The target is a peptidase M48 domain-containing protein from Planctomycetia.

Target sequence: MPESAPFPISSEEQRNRLLRIRRLAKTLGFEGLVEYRHVVSNSGGAQYGIGSTSDQDLLVVFAEAFERDADPDDFSLEAILAHERGHQLIVWHSKLSRILARGIELVSEEILASLIGSLIVEREQDRRDLYHKALYEAVAHGIDSTHAIRLLHDLRLLLEKAL

Starting binder sequence: SEPTARELLQILVEPIDFGRRQMSKLKREIAAAGLENEPEGKAQVRRRQDIFDRHVEQVYQYIMRAARAEGNEEVIAEAREVRREYLRNR

Computed backbone of the complex, before any changes:
Amino acid sequence: MPESAPFPISSEEQRNRLLRIRRLAKTLGFEGLVEYRHVVSNSGGAQYGIGSTSDQDLLVVFAEAFERDADPDDFSLEAILAHERGHQLIVWHSKLSRILARGIELVSEEILASLIGSLIVEREQDRRDLYHKALYEAVAHGIDSTHAIRLLHDLRLLLEKAL
Amino acid sequence: SEPTARELLQILVEPIDFGRRQMSKLKREIAAAGLENEPEGKAQVRRRQDIFDRHVEQVYQYIMRAARAEGNEEVIAEAREVRREYLRNR
């Protein structure tokens, strides 16, 4: 199904969304530029990418993230952004960290990003949601979910040392 | 480095709420698409439920292995009850 148009929003609401995204990204420790684009995408609401220059990472957040945040049965905006911060940490550190490199091989980068995200969010509900998303996705892709459980213990130690 | 059987039991308990919320969201999406009573809509619900069932079973088996190695009969009994309750209510 092709991408659908998002609900129209005022210029004021678009600015408010950008300000909220910037605040959350800062709280999560994201390093780089943050953009809001009022479109629906197939990226789950946000996408971490290396920016147009070698010195600047880019996080793009889409309208879908706010639709998901509004649904109590879906992931919060903070959880969505924490997953993308997880990608940033993997990109910056996976070549120098055996735990991250092995994590990519055992469960994939997507699952690993959710596991990392679970360790950096502030709210307990967001931690549980990201953690169980990682376990669910492992099962959905035929990966033994116990790899994700063991990785979480190693990742906790890694993040404490690096931070 | 390895989680205890008790720690694994907590992991088994937590996904019940996540699974319930994810199933609720899927069912609402299917209904909004008009597929609630269609074979393909029913198949999507069944497939997603099967994935959650397999997740629960994988964690359950991990708990049982850990609990047997520890000799922890209390965790064995609790894990069986959690699994039974999940299967009854899903």

All complexes here are computer models, and the binding outcomes drawn from them are predictions, not measurements.

## Variant 1

In P3L+F18V+F52Y+Q58A, the binder's F18 starts among the target's F75, D129, H132 and K133. Binder P3 touches target H153, F52 lies against target Y136, and Q58 hydrogen-bonds to target S145.

The variant ranks far lower than the starting design, which is retained. V18 reaches only target R128 and H132, and A58 loses the hydrogen bonds, while L3 and Y52 keep the old partners. The shortened side chains at 18 and 58 are the likeliest causes.

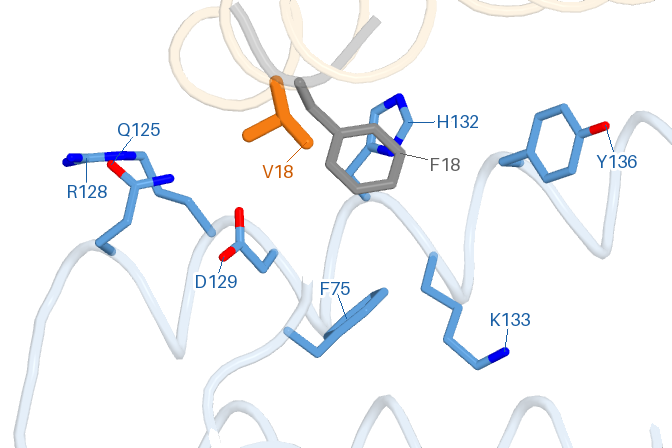
Binder F18V near target F75, D129, H132 and K133, with the old side chain gray, the new one orange and target residues blue. These views use one predicted model apiece and draw its polar contacts as dashes; the text follows the consensus of the predictions, so the two can differ.

## Variant 2

Next comes Q22L+E29D+R48H+F52M. Binder Q22 grazes target D73 and F75, R48 and F52 both meet target Y136, and E29 has no steady partner.

This combination outperforms the start in silico and becomes the best design so far. L22 and the binder's F18 now join H48 and M52 around target Y136, and H48 preserves the arginine's hydrogen bond to it. A more complete nonpolar enclosure of the tyrosine may explain the gain, though no substitution is tested alone.

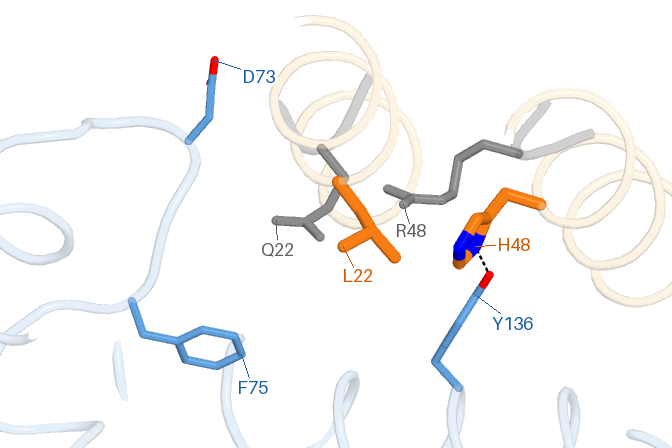
Binder R48H and Q22L with target D73, F75 and Y136.

## Variant 3

P3L+R20A+R46Q+M64L replaces residues that, at this stage, all lack steady contact with the target.

The set is predicted to boost binding and is carried forward. Only L3 gains a partner, target H153. Leucine may help the N-terminal loop settle against that ring, but the other substitutions could contribute through the binder's helices.

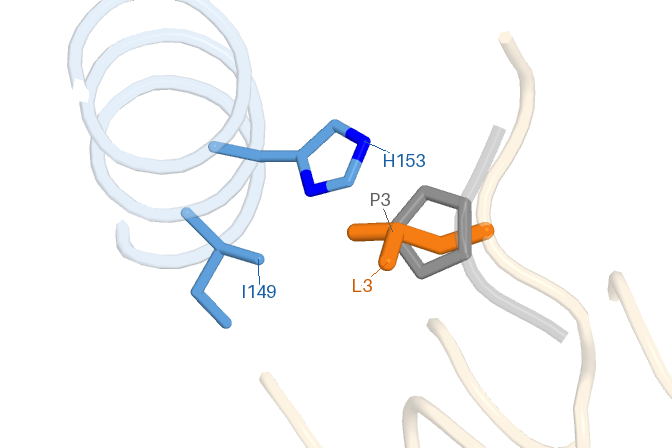
Binder P3L with target I149 and H153.

## Variant 4

L8I+E14N+R28H+Y62S spans both helices. Binder E14 lies against target R128 and hydrogen-bonds to H132, while R28 forms salt bridges with target D71 and D73. Binder Y62 meets target T146, I149 and R150, and L8 just brushes I149.

The variant underperforms badly in silico and cannot be placed reliably on the target. With no new contacts to read, the loss of charge pairing and of a large aromatic surface is only a plausible explanation.

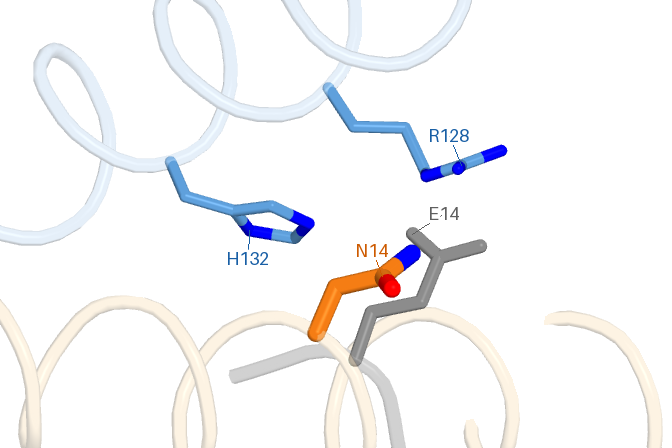
Binder E14N with target R128 and H132.

## Variant 5

Before L3F+F18M+R28F+Q58H, binder L3 touches target H153, and F18 nestles among target F75, H132, K133 and Y136. Binder R28 pairs with the target aspartates, and Q58 bonds to target S145.

Predicted binding is greatly diminished, and no dependable arrangement emerges. Phenylalanine cannot replace the arginine's salt bridges, and methionine may suit an aromatic neighborhood less well than a ring does.

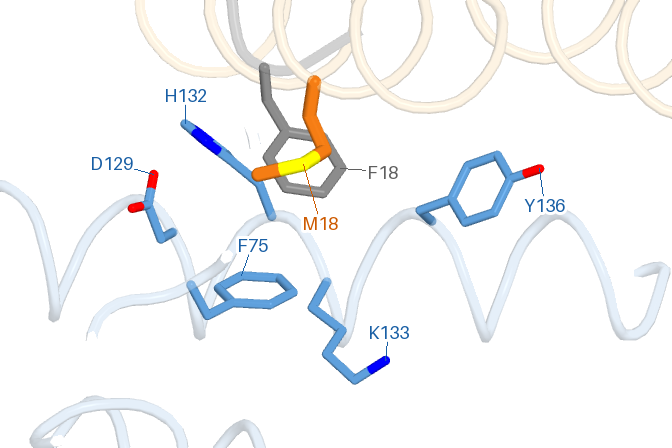
Binder F18M amid target F75, H132, K133 and Y136.

## Variant 6

E14Y+D17K+M52Q+R54H alters binder E14, beside target R128 and H132, and D17, which skims target Q125. Binder M52 rests on target Y136, and R54 bonds to the backbone of target V139.

It ranks far below the best design so far. Y14 adds hydrogen bonds to target Q125 and D129, but K17, Q52 and H54 have no steady partners, and binder F18 loses Y136. The new bonds apparently cannot offset the thinner cover around that tyrosine and the lost backbone bond.

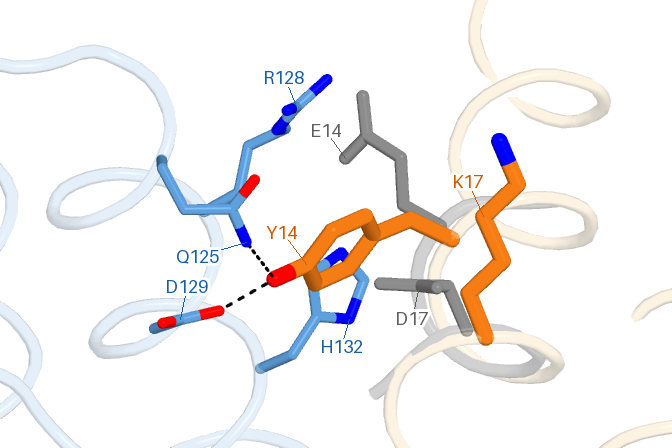
Binder E14Y and D17K with target Q125, R128, D129 and H132.

## Variant 7

E38K reverses the charge of a binder loop residue with no steady target contact.

The ranking is essentially unchanged, and E38 stays. K38 also finds no partner, although binder R54 gains contact with target G142. The loop is probably too distant for its charge to matter.

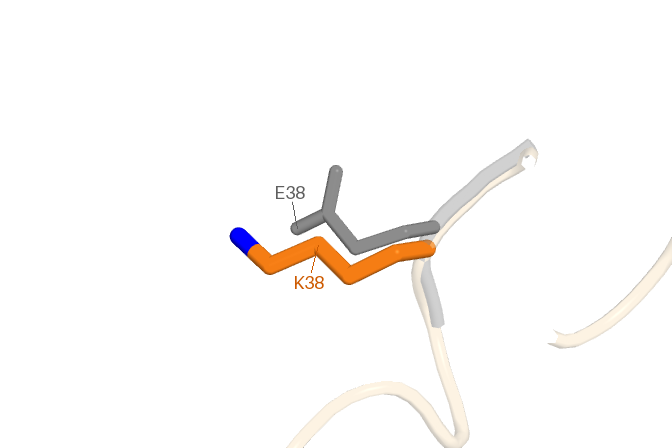
Binder E38K, with no target residue close enough to draw.

## Variant 8

In L22V+K25R+V59L+Y62Q, the outgoing L22 touches target Y136, and K25 meets target D71 and forms a salt bridge with D74. Binder V59 and Y62 share target I149, with Y62 also reaching T146 and R150.

A large drop in rank follows, and the binder's placement becomes uncertain. Three substitutions are chemically conservative, which casts suspicion on the loss of the ring at 62, but even modest changes of shape can spoil a close fit.

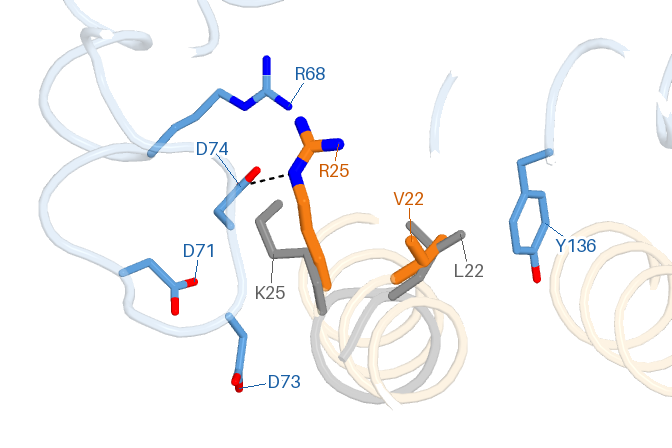
Binder K25R and L22V with target D71, D73, D74 and Y136.

## Variant 9

L3F+E14S+H48Y+Y62T changes the binder's partners for target H153 (L3), R128 and H132 (E14), Y136 (H48), and T146, I149 and R150 (Y62).

Together they are predicted to diminish binding sharply. F3 spreads onto target I149 and R150, but T62 retains only T146, and S14 only a hydrogen bond to H132. Y48 hardly reaches target Y136, which binder L22 also loses. The short hydroxyl side chains keep polar bonds but likely bury too little surface.

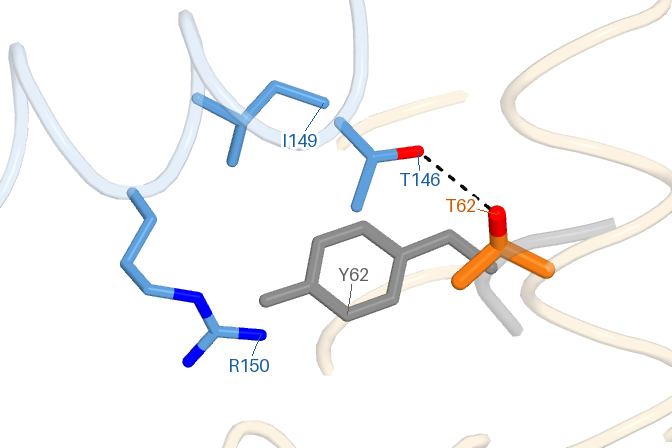
Binder Y62T with target T146, I149 and R150.

## Variant 10

I30L exchanges isomers at a position in the binder's first helix that has no lasting target contact.

The variant performs about the same in silico and is not adopted. L30 likewise stays off the interface, and similar nonpolar bulk presumably serves the fold equally well.

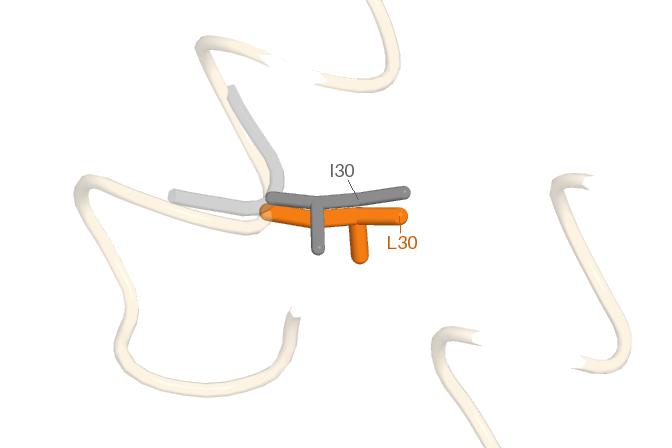
Binder I30L, with no target residue within drawing range.

## Variant 11

With L8F+E14D+R21H+K25A, the residues replaced include binder R21, which meets target P72 and D73 and pairs with D129, and K25, which pairs with target D74. Binder E14 touches target R128 and H132, and L8 grazes I149.

The result ranks far lower. F8 gains target T146, I149 and R150, yet D14 keeps only H132, H21 only D73, and A25 nothing. Binder S24 and R28 also lose their bonds to D73. Weakening this network around the target's acidic loop probably outweighs the added packing.

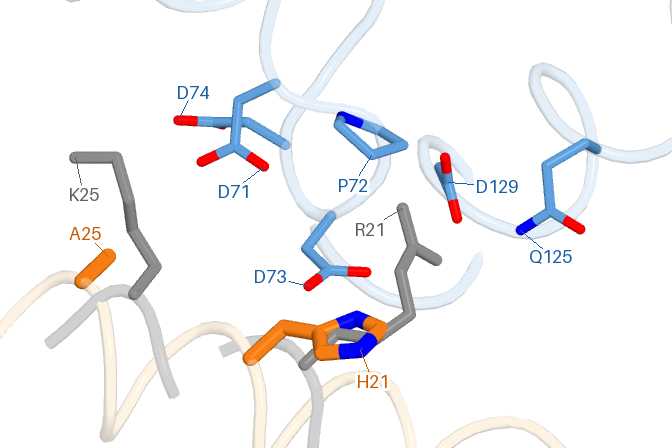
Binder R21H and K25A with target D71, P72, D73, D74 and D129.

## Variant 12

L8R+D17P+R21V+Q58R involves two marginal contacts, binder L8 with target I149 and D17 with target Q125. It also replaces R21, paired with target D129, and Q58, bonded to target S145.

In silico it underperforms by a wide margin, leaving no trustworthy complex. Proline may distort the first helix, valine cannot form a salt bridge, and arginine may fit poorly beside S145, but these effects cannot be separated.

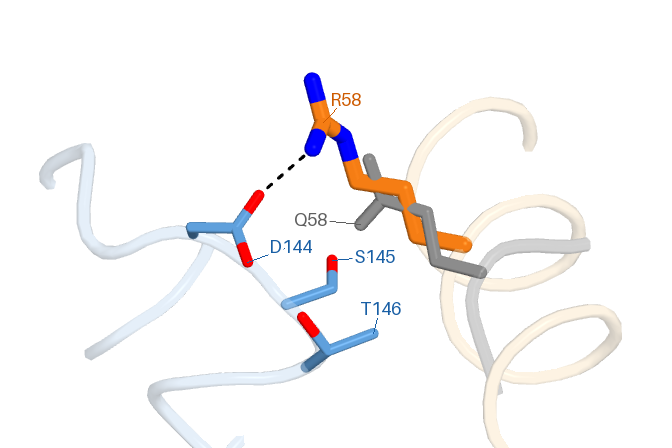
Binder Q58R with target D144, S145 and T146.

## Variant 13

P15S replaces a proline in the binder's first helix that rests against target H132.

This single substitution ranks higher and joins the best design so far. S15 hydrogen-bonds to H132, while binder I51 gains target V139 and Q58 gains target D144. Bonds from binder R21 to target P72 and from Y62 to target R150 disappear. Serine probably helps by offering the histidine a small polar partner and restoring the helix's backbone NH.

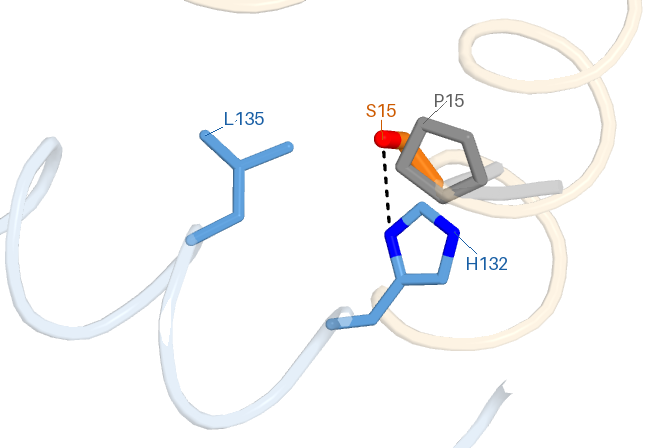
Binder P15S with target H132 and L135.

## Variant 14

In E14S+S15H+R28Y+V59L, binder E14 and S15 both begin hydrogen-bonded to target H132. R28 bridges target D71 and D73, and V59 touches target I149.

The prediction is for much diminished binding. H15 keeps its bond and extends to target L135 and Y136, and L59 retains I149. However, S14 loses target R128 and its bond to H132, and Y28 has no steady partner. Removing the two charged side chains is the likeliest cost.

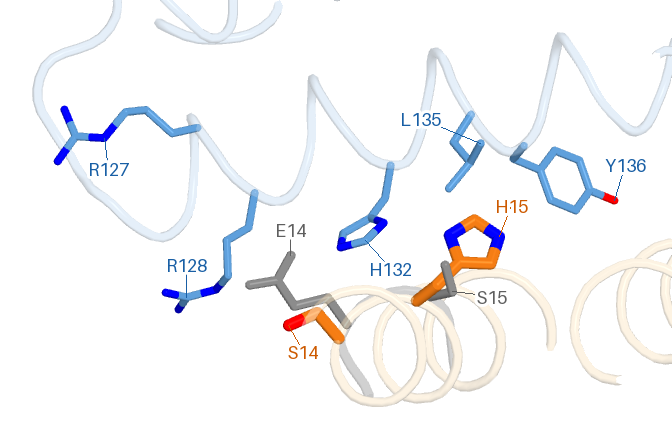
Binder S15H and E14S with target R128, H132, L135 and Y136.

## Variant 15

R65H changes a residue in the binder's second helix that hydrogen-bonds to target T146.

The rank holds roughly level, so R65 remains. H65 loses the contact, while binder Y62 trades packing against target R150 for a hydrogen bond. The T146 bond seems either dispensable or compensated.

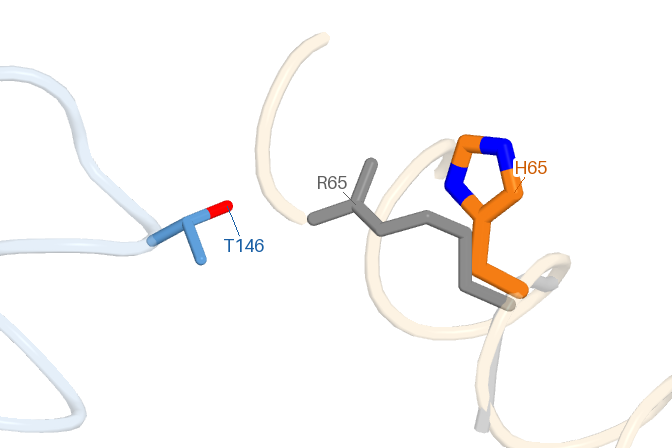
Binder R65H with target T146.

## The final design and what the target favors

The best design overall is variant 13, which ranks far higher than the start and carries P3L+P15S+R20A+Q22L+E29D+R46Q+R48H+F52M+M64L.

Final binder sequence: SELTARELLQILVESIDFGARLMSKLKRDIAAAGLENEPEGKAQVQRHQDIMDRHVEQVYQYILRAARAEGNEEVIAEAREVRREYLRNR

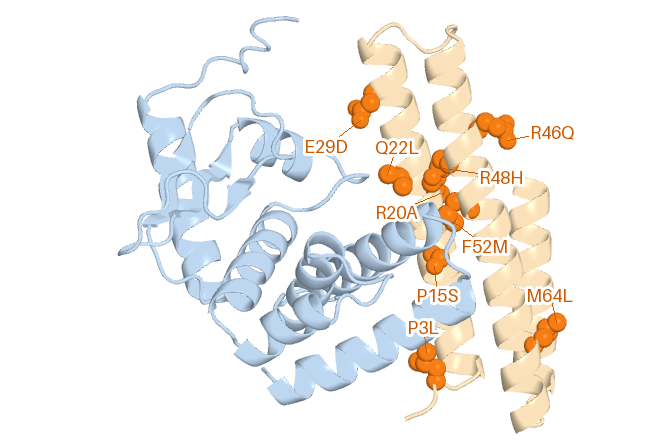
The final complex, with the target pale blue, the binder pale orange and side chains that differ from the start as orange spheres.

The predictions favor a binder that surrounds target Y136 with an aromatic F18, nonpolar L22, I51 and M52, and a hydrogen-bonding H48. Beside this cluster, they favor positive side chains at binder positions 21, 25 and 28 facing target D71, D73, D74 and D129. Target H132 is best served by binder E14 and a small polar S15, the only substitution that improves the ranking when tested alone. Farther along, binder Q58 supplies hydrogen bonds to target D144 and S145, V59 and Y62 cover target I149, and L3 meets target H153.

The models argue against removing those charges, shrinking F18 or Y62, replacing Q58, or uncovering target Y136, even in exchange for new contacts elsewhere. These warnings all come from combined substitutions, so the cost at any one position remains an inference.